Side-chain changes in a minibinder for a Phyllobacterium DUF2188 protein

The binder covers a surface of strands and neighboring loops on a DUF2188 domain-containing protein from Phyllobacterium. The strands offer mostly nonpolar side chains, while the loops carry many acidic ones.

The target sequence, which may be a single domain of the protein: MTDSTTMIAVVAFDKDDAGVLFPAGEPQRFESEDQAVDAAKELASKHDGVIAWSRQAGPDEKSPPTILYKAGEAIDME

The starting binder, a helical design of 72 residues: HLSKKEVKRIAKKAEKKARKILKKEAKVAKERPRSFRNKLFNLLSFWLRIKFGVSKKEAEKIAEEVVKKVLN

All structures here are computed, and the effects on binding are estimates that no experiment has tested. Each candidate makes one change to the binder and is compared with the parent sequence, the best design up to that point. A change is carried forward only if it comes out ahead.

What does W47->Y do in the binder's second helix? It comes out level with the parent sequence in the prediction. Tyrosine rests against target I75 and M77 just as tryptophan does, which suggests that the smaller aromatic ring is enough for this nonpolar patch.

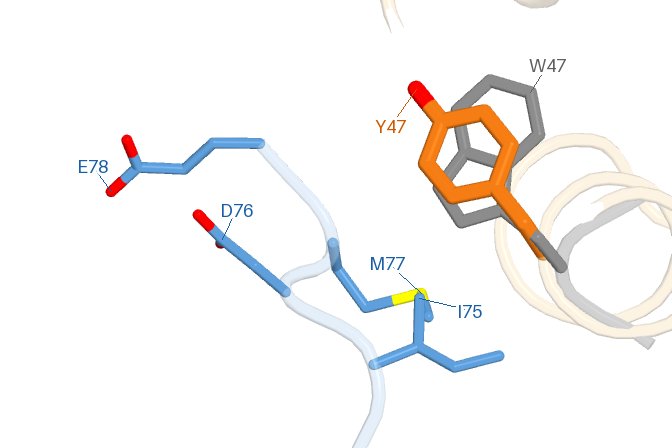
W47->Y near target I75 and M77, with the old side chain gray, the new one orange and target residues blue. Here and below, any dashes link polar atoms that lie close in one sampled model; some don't hold up in repeat predictions, and the text doesn't count them.

How does K17->N fare in the first helix? The prediction is essentially unchanged. Lysine donates a hydrogen bond to the backbone of target D76, whereas the shorter asparagine finds no lasting partner. Binder K20 gains a salt bridge to D76, which may offset the loss.

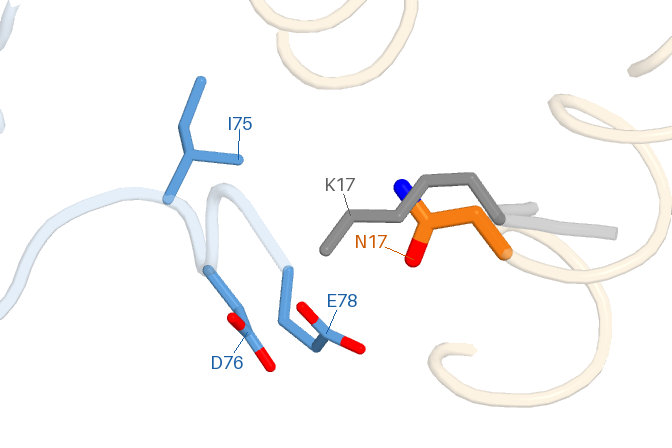
K17->N beside target I75, D76 and E78.

What follows from K39->L in the second helix? This candidate ties with the parent sequence. Lysine lies against target D16 and V20 and forms a salt bridge with D16. Leucine gives up D16, keeps V20 and adds target F22, so nonpolar contact seems to compensate for the missing charge pair.

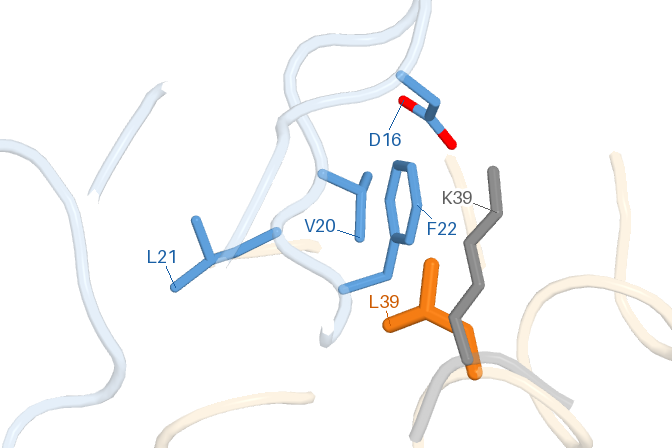
K39->L with target D16, V20 and F22.

Does R49->K, also in the second helix, make a difference? Yes, it comes out behind in the prediction. Lysine preserves the salt bridge to target E26 but loses arginine's contact with target P27, and nearby binder residues both gain and lose contacts. Positive charge alone appears insufficient, perhaps because arginine's longer, flat-tipped side chain can also cover the proline.

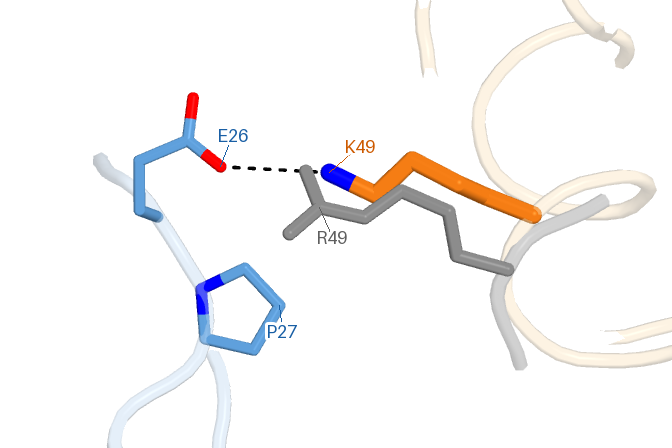
R49->K next to target E26 and P27.

Where does K51->W, near the end of the second helix, leave the design? It stays about even. The backbone hydrogen bond to target R55 and the contact with target M77 survive, and the large ring reaches target P64 and P65. Lysine's hydrogen bond to the M77 backbone disappears, while binder W47 gains one there. The extra contact brings no clear predicted benefit.

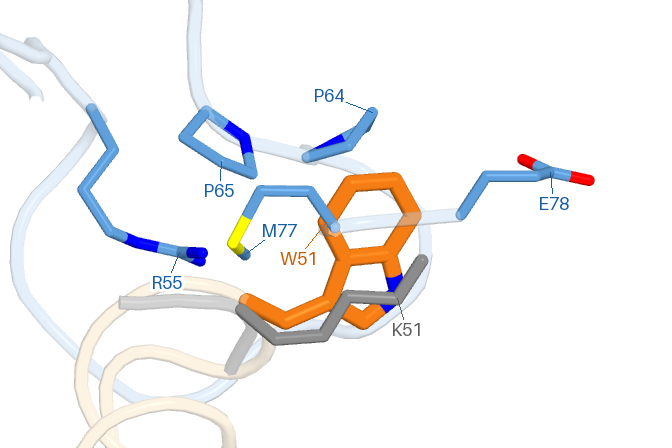
K51->W among target R55, P64, P65 and M77.

And what about K51->E? The prediction puts it level too. Glutamate drops lysine's interactions with target M77 but retains the hydrogen bond to target R55, while contacts shift elsewhere. That bond uses the binder's backbone, which may explain why even a reversed charge is tolerated.

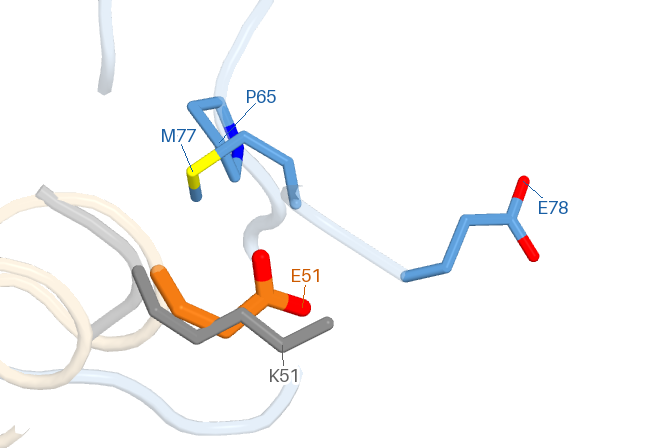
K51->E near target P65, M77 and E78.

How does R9->H in the first helix compare? It comes out neither ahead nor behind. Arginine forms a salt bridge with target E61, whereas histidine, usually uncharged, simply leans against it. Binder K13 also pairs with E61 in the parent sequence, possibly making the arginine's charge dispensable.

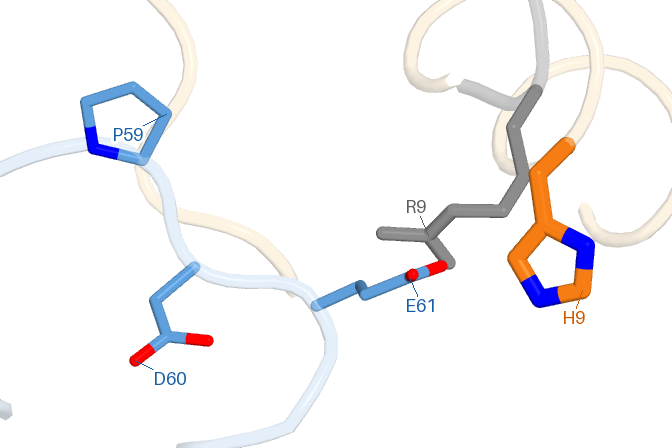
R9->H alongside target P59, D60 and E61.

What happens with G53->L in the loop after the second helix? The candidate falls behind in the prediction. Glycine only grazes target R55 and G58, and with leucine the binder cannot be placed reliably, so there are no new contacts to interpret. The loop may need glycine's small size or its freedom to adopt unusual backbone angles.

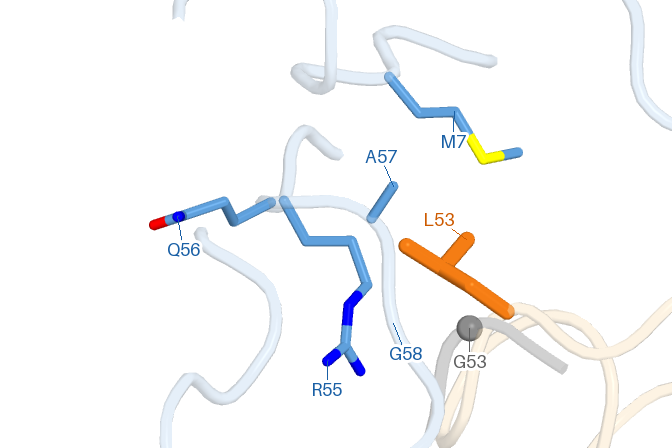
G53->L with target R55, Q56, A57 and G58.

What is the effect of N42->M in the second helix? It comes out far ahead in the prediction and becomes the new parent sequence. Both residues touch target P23, but the longer, nonpolar methionine plausibly fits the proline ring better. Elsewhere, binder R32 gains a salt bridge with target D17 and binder K51 stops resting against target M77. These contacts do not fully explain so large a gain.

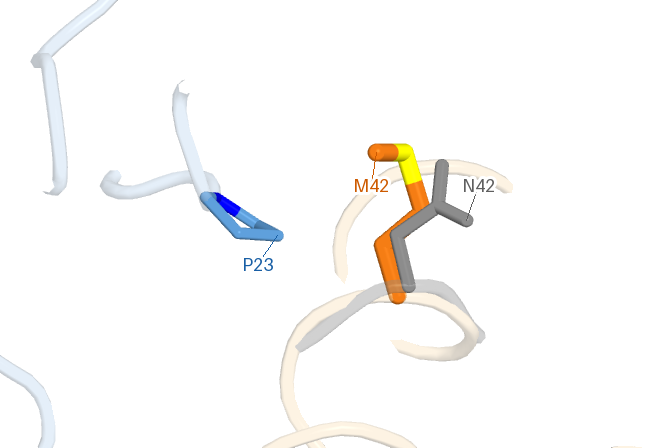
N42->M beside target P23.

How does the loop change G53->D fare with M42 in place? It lands far behind in the prediction. Aspartate presses against target R55, which glycine only brushes, and binder K56 loses its close fit against target E26. Although an acid beside an arginine looks attractive, no salt bridge appears. With leucine also behind, the likely problem is having a side chain here at all.

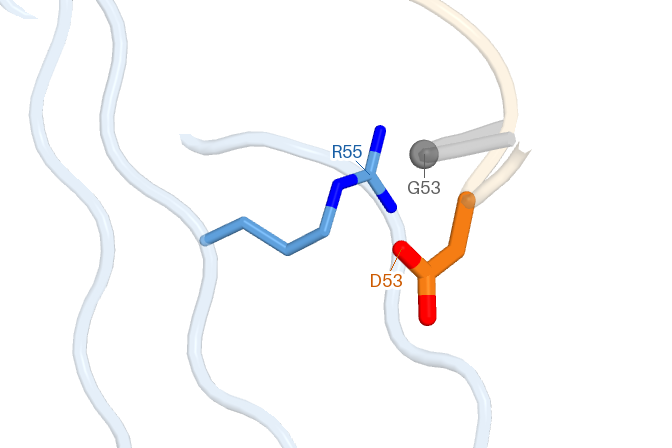
G53->D next to target R55.

What does E25->Y do in the first helix? This candidate comes out ahead in the prediction, so Y25 joins M42 in the parent sequence. Glutamate hardly reaches target G19 and V20. Tyrosine lies against V20 and makes a hydrogen bond to the backbone of target L21. A ring with a polar tip seems well suited to a strand that offers both nonpolar surface and an available backbone partner.

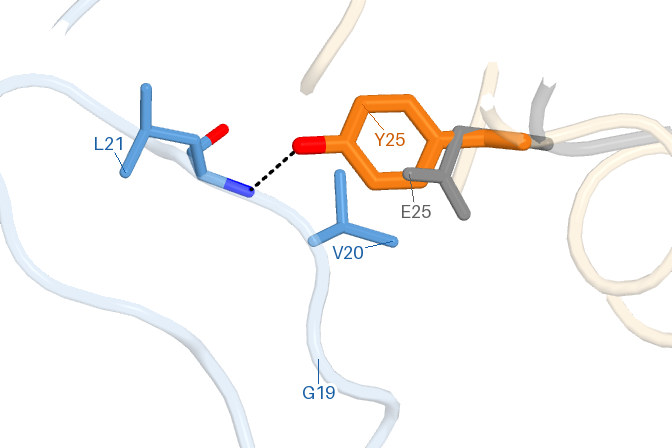
E25->Y with target G19, V20 and L21.

Does I50->Y in the second helix shift the prediction? Not appreciably. Tyrosine keeps isoleucine's contacts with target W53 and M77 and its backbone hydrogen bond to target R55, and adds target P65. Contacts also rearrange toward the binder's N-terminus. The site appears to have room for a ring without rewarding it.

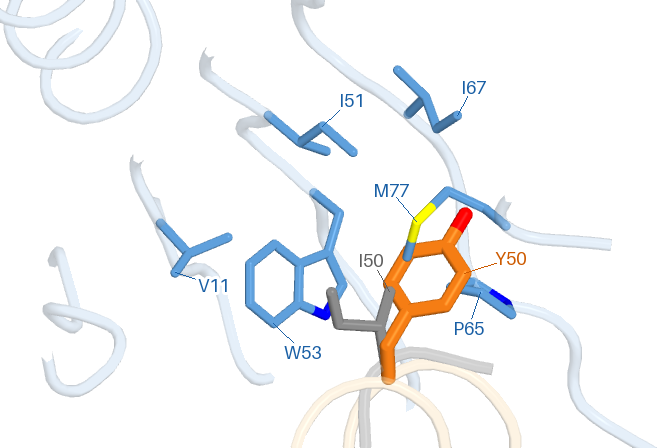
I50->Y among target W53, P65 and M77.

Where does F46->Y, midway along the second helix, place? It draws level with the parent sequence. Either ring covers target V11, P23, G25 and P27. Tyrosine adds a hydrogen bond to the G25 backbone but loses contact with target E26. The new bond may only repay the cost of taking a hydroxyl group out of water.

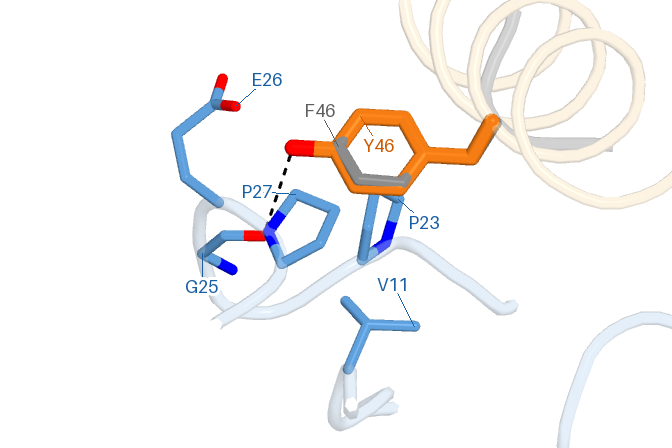
F46->Y near target V11, P23, G25, E26 and P27.

What comes of R49->E in the same helix? The prediction puts it behind. The salt bridge to target E26 and the contact with target P27 both vanish, leaving glutamate with only a glancing approach to target R55. Binder K56 also stops lying against E26. Charge repulsion probably contributes, though the lysine result suggests that arginine's shape matters as well.

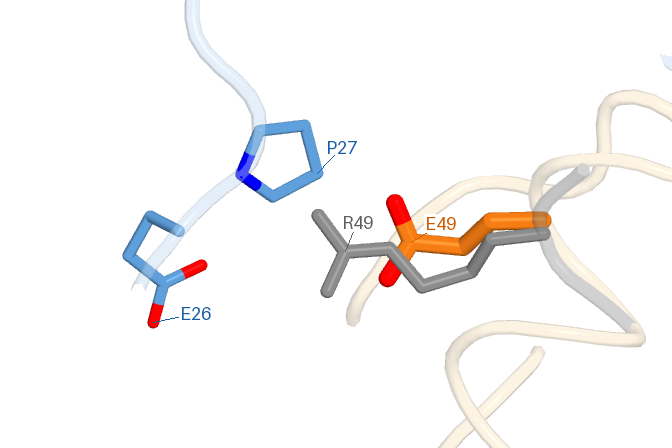
R49->E beside target E26 and P27.

How does K51->T compare with the parent sequence? The two come out about even. Threonine loses lysine's hydrogen bond to the backbone of target M77, but its own backbone still bonds to target R55. As with tryptophan and glutamate, the main chain seems to matter more here than the side chain.

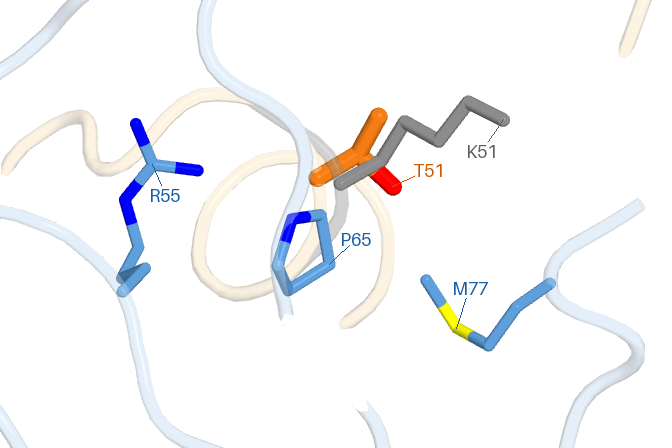
K51->T with target R55, P65 and M77.

What happens when the second helix takes M42->Q? The prediction holds steady, and methionine stays in the parent sequence. Glutamine touches target P23 as methionine does. Since it carries an amide like the original asparagine but is closer to methionine in length, reach looks like a better explanation for the earlier gain than nonpolar character alone.

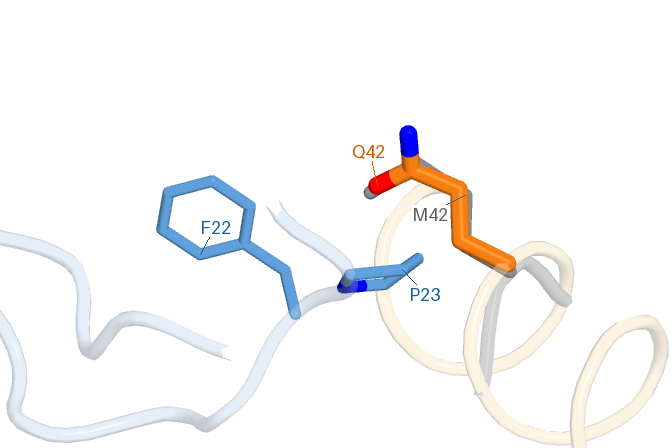
M42->Q next to target F22 and P23.

How does F46->L fare, one helical turn away? It comes out ahead in the prediction and is carried forward with Y25 and M42. Leucine keeps target V11, P23 and P27, gives up target G25 and E26, and gains target F13. Its compact, branched shape may settle into this nonpolar cluster better than either aromatic ring. Contacts also shift elsewhere, with binder R9 gaining a salt bridge to target E61 and binder E6 losing one to target K62, so the cause may not be wholly local.

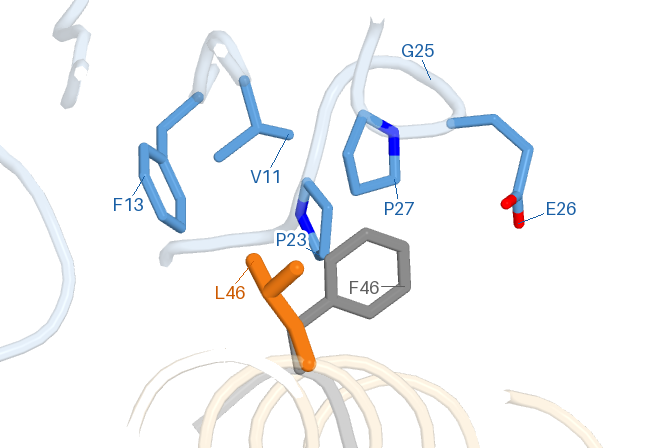
F46->L among target V11, F13, P23 and P27.

What does S35->K do early in the second helix? It leaves the design level in the prediction. Serine scarcely meets target D16, while lysine extends to form a salt bridge with target D17. Charge pairs exposed to water often contribute little, which may be the case here.

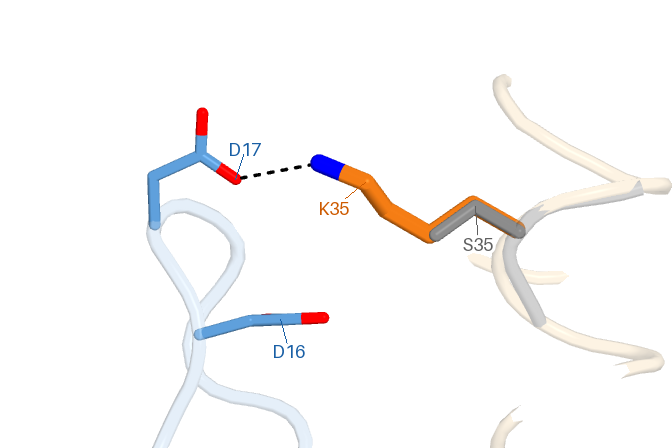
S35->K near target D16 and D17.

Does V28->I in the first helix alter the outcome? No, it ties with the parent sequence. Both branched side chains sit against target A18 and V20, and isoleucine's extra carbon finds no new partner.

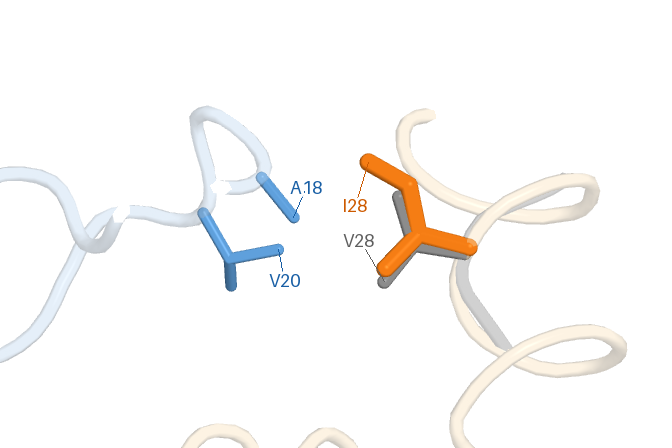
V28->I beside target A18 and V20.

The best design overall carries E25->Y + N42->M + F46->L. It comes out far ahead of the starting binder in the prediction, and its interface is modeled with confidence.

Its sequence: HLSKKEVKRIAKKAEKKARKILKKYAKVAKERPRSFRNKLFMLLSLWLRIKFGVSKKEAEKIAEEVVKKVLN

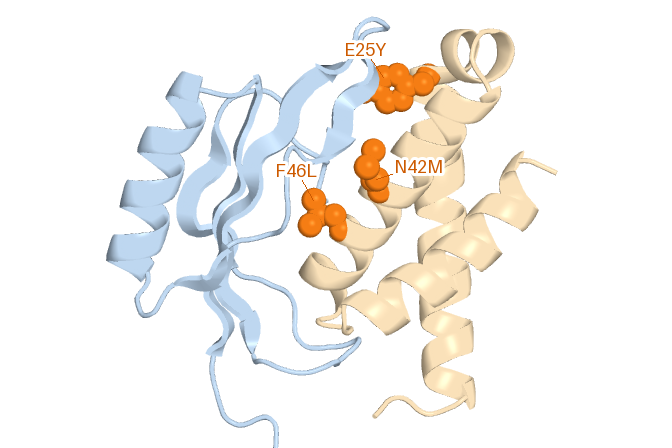
The whole final complex, with the target pale blue, the binder pale orange and the side chains of E25->Y + N42->M + F46->L as orange spheres.

So what does this target want from a binder? The predictions favor a largely nonpolar helix face laid across its strands. Binder L43 and L46 together cover the patch around target V11, F13 and P23, with leucine preferred to either ring tried at 46. Binder W47 and I50 continue that face over target I75, M77 and W53, and each tolerates tyrosine. Binder position 42 favors the reach of methionine or glutamine against target P23, and position 25 favors tyrosine, which meets target V20 and the L21 backbone.

Around that core, the predictions favor keeping binder R49, which engages both target E26 and P27, and the glycine at binder position 53. The changes to avoid are lysine or glutamate at 49, leucine and especially aspartate at 53, and a return to the short asparagine at 42. Binder position 51 accepts varied side chains while its backbone holds target R55, and the changes tried at binder positions 9, 17, 28, 35 and 39 make little difference to predicted binding.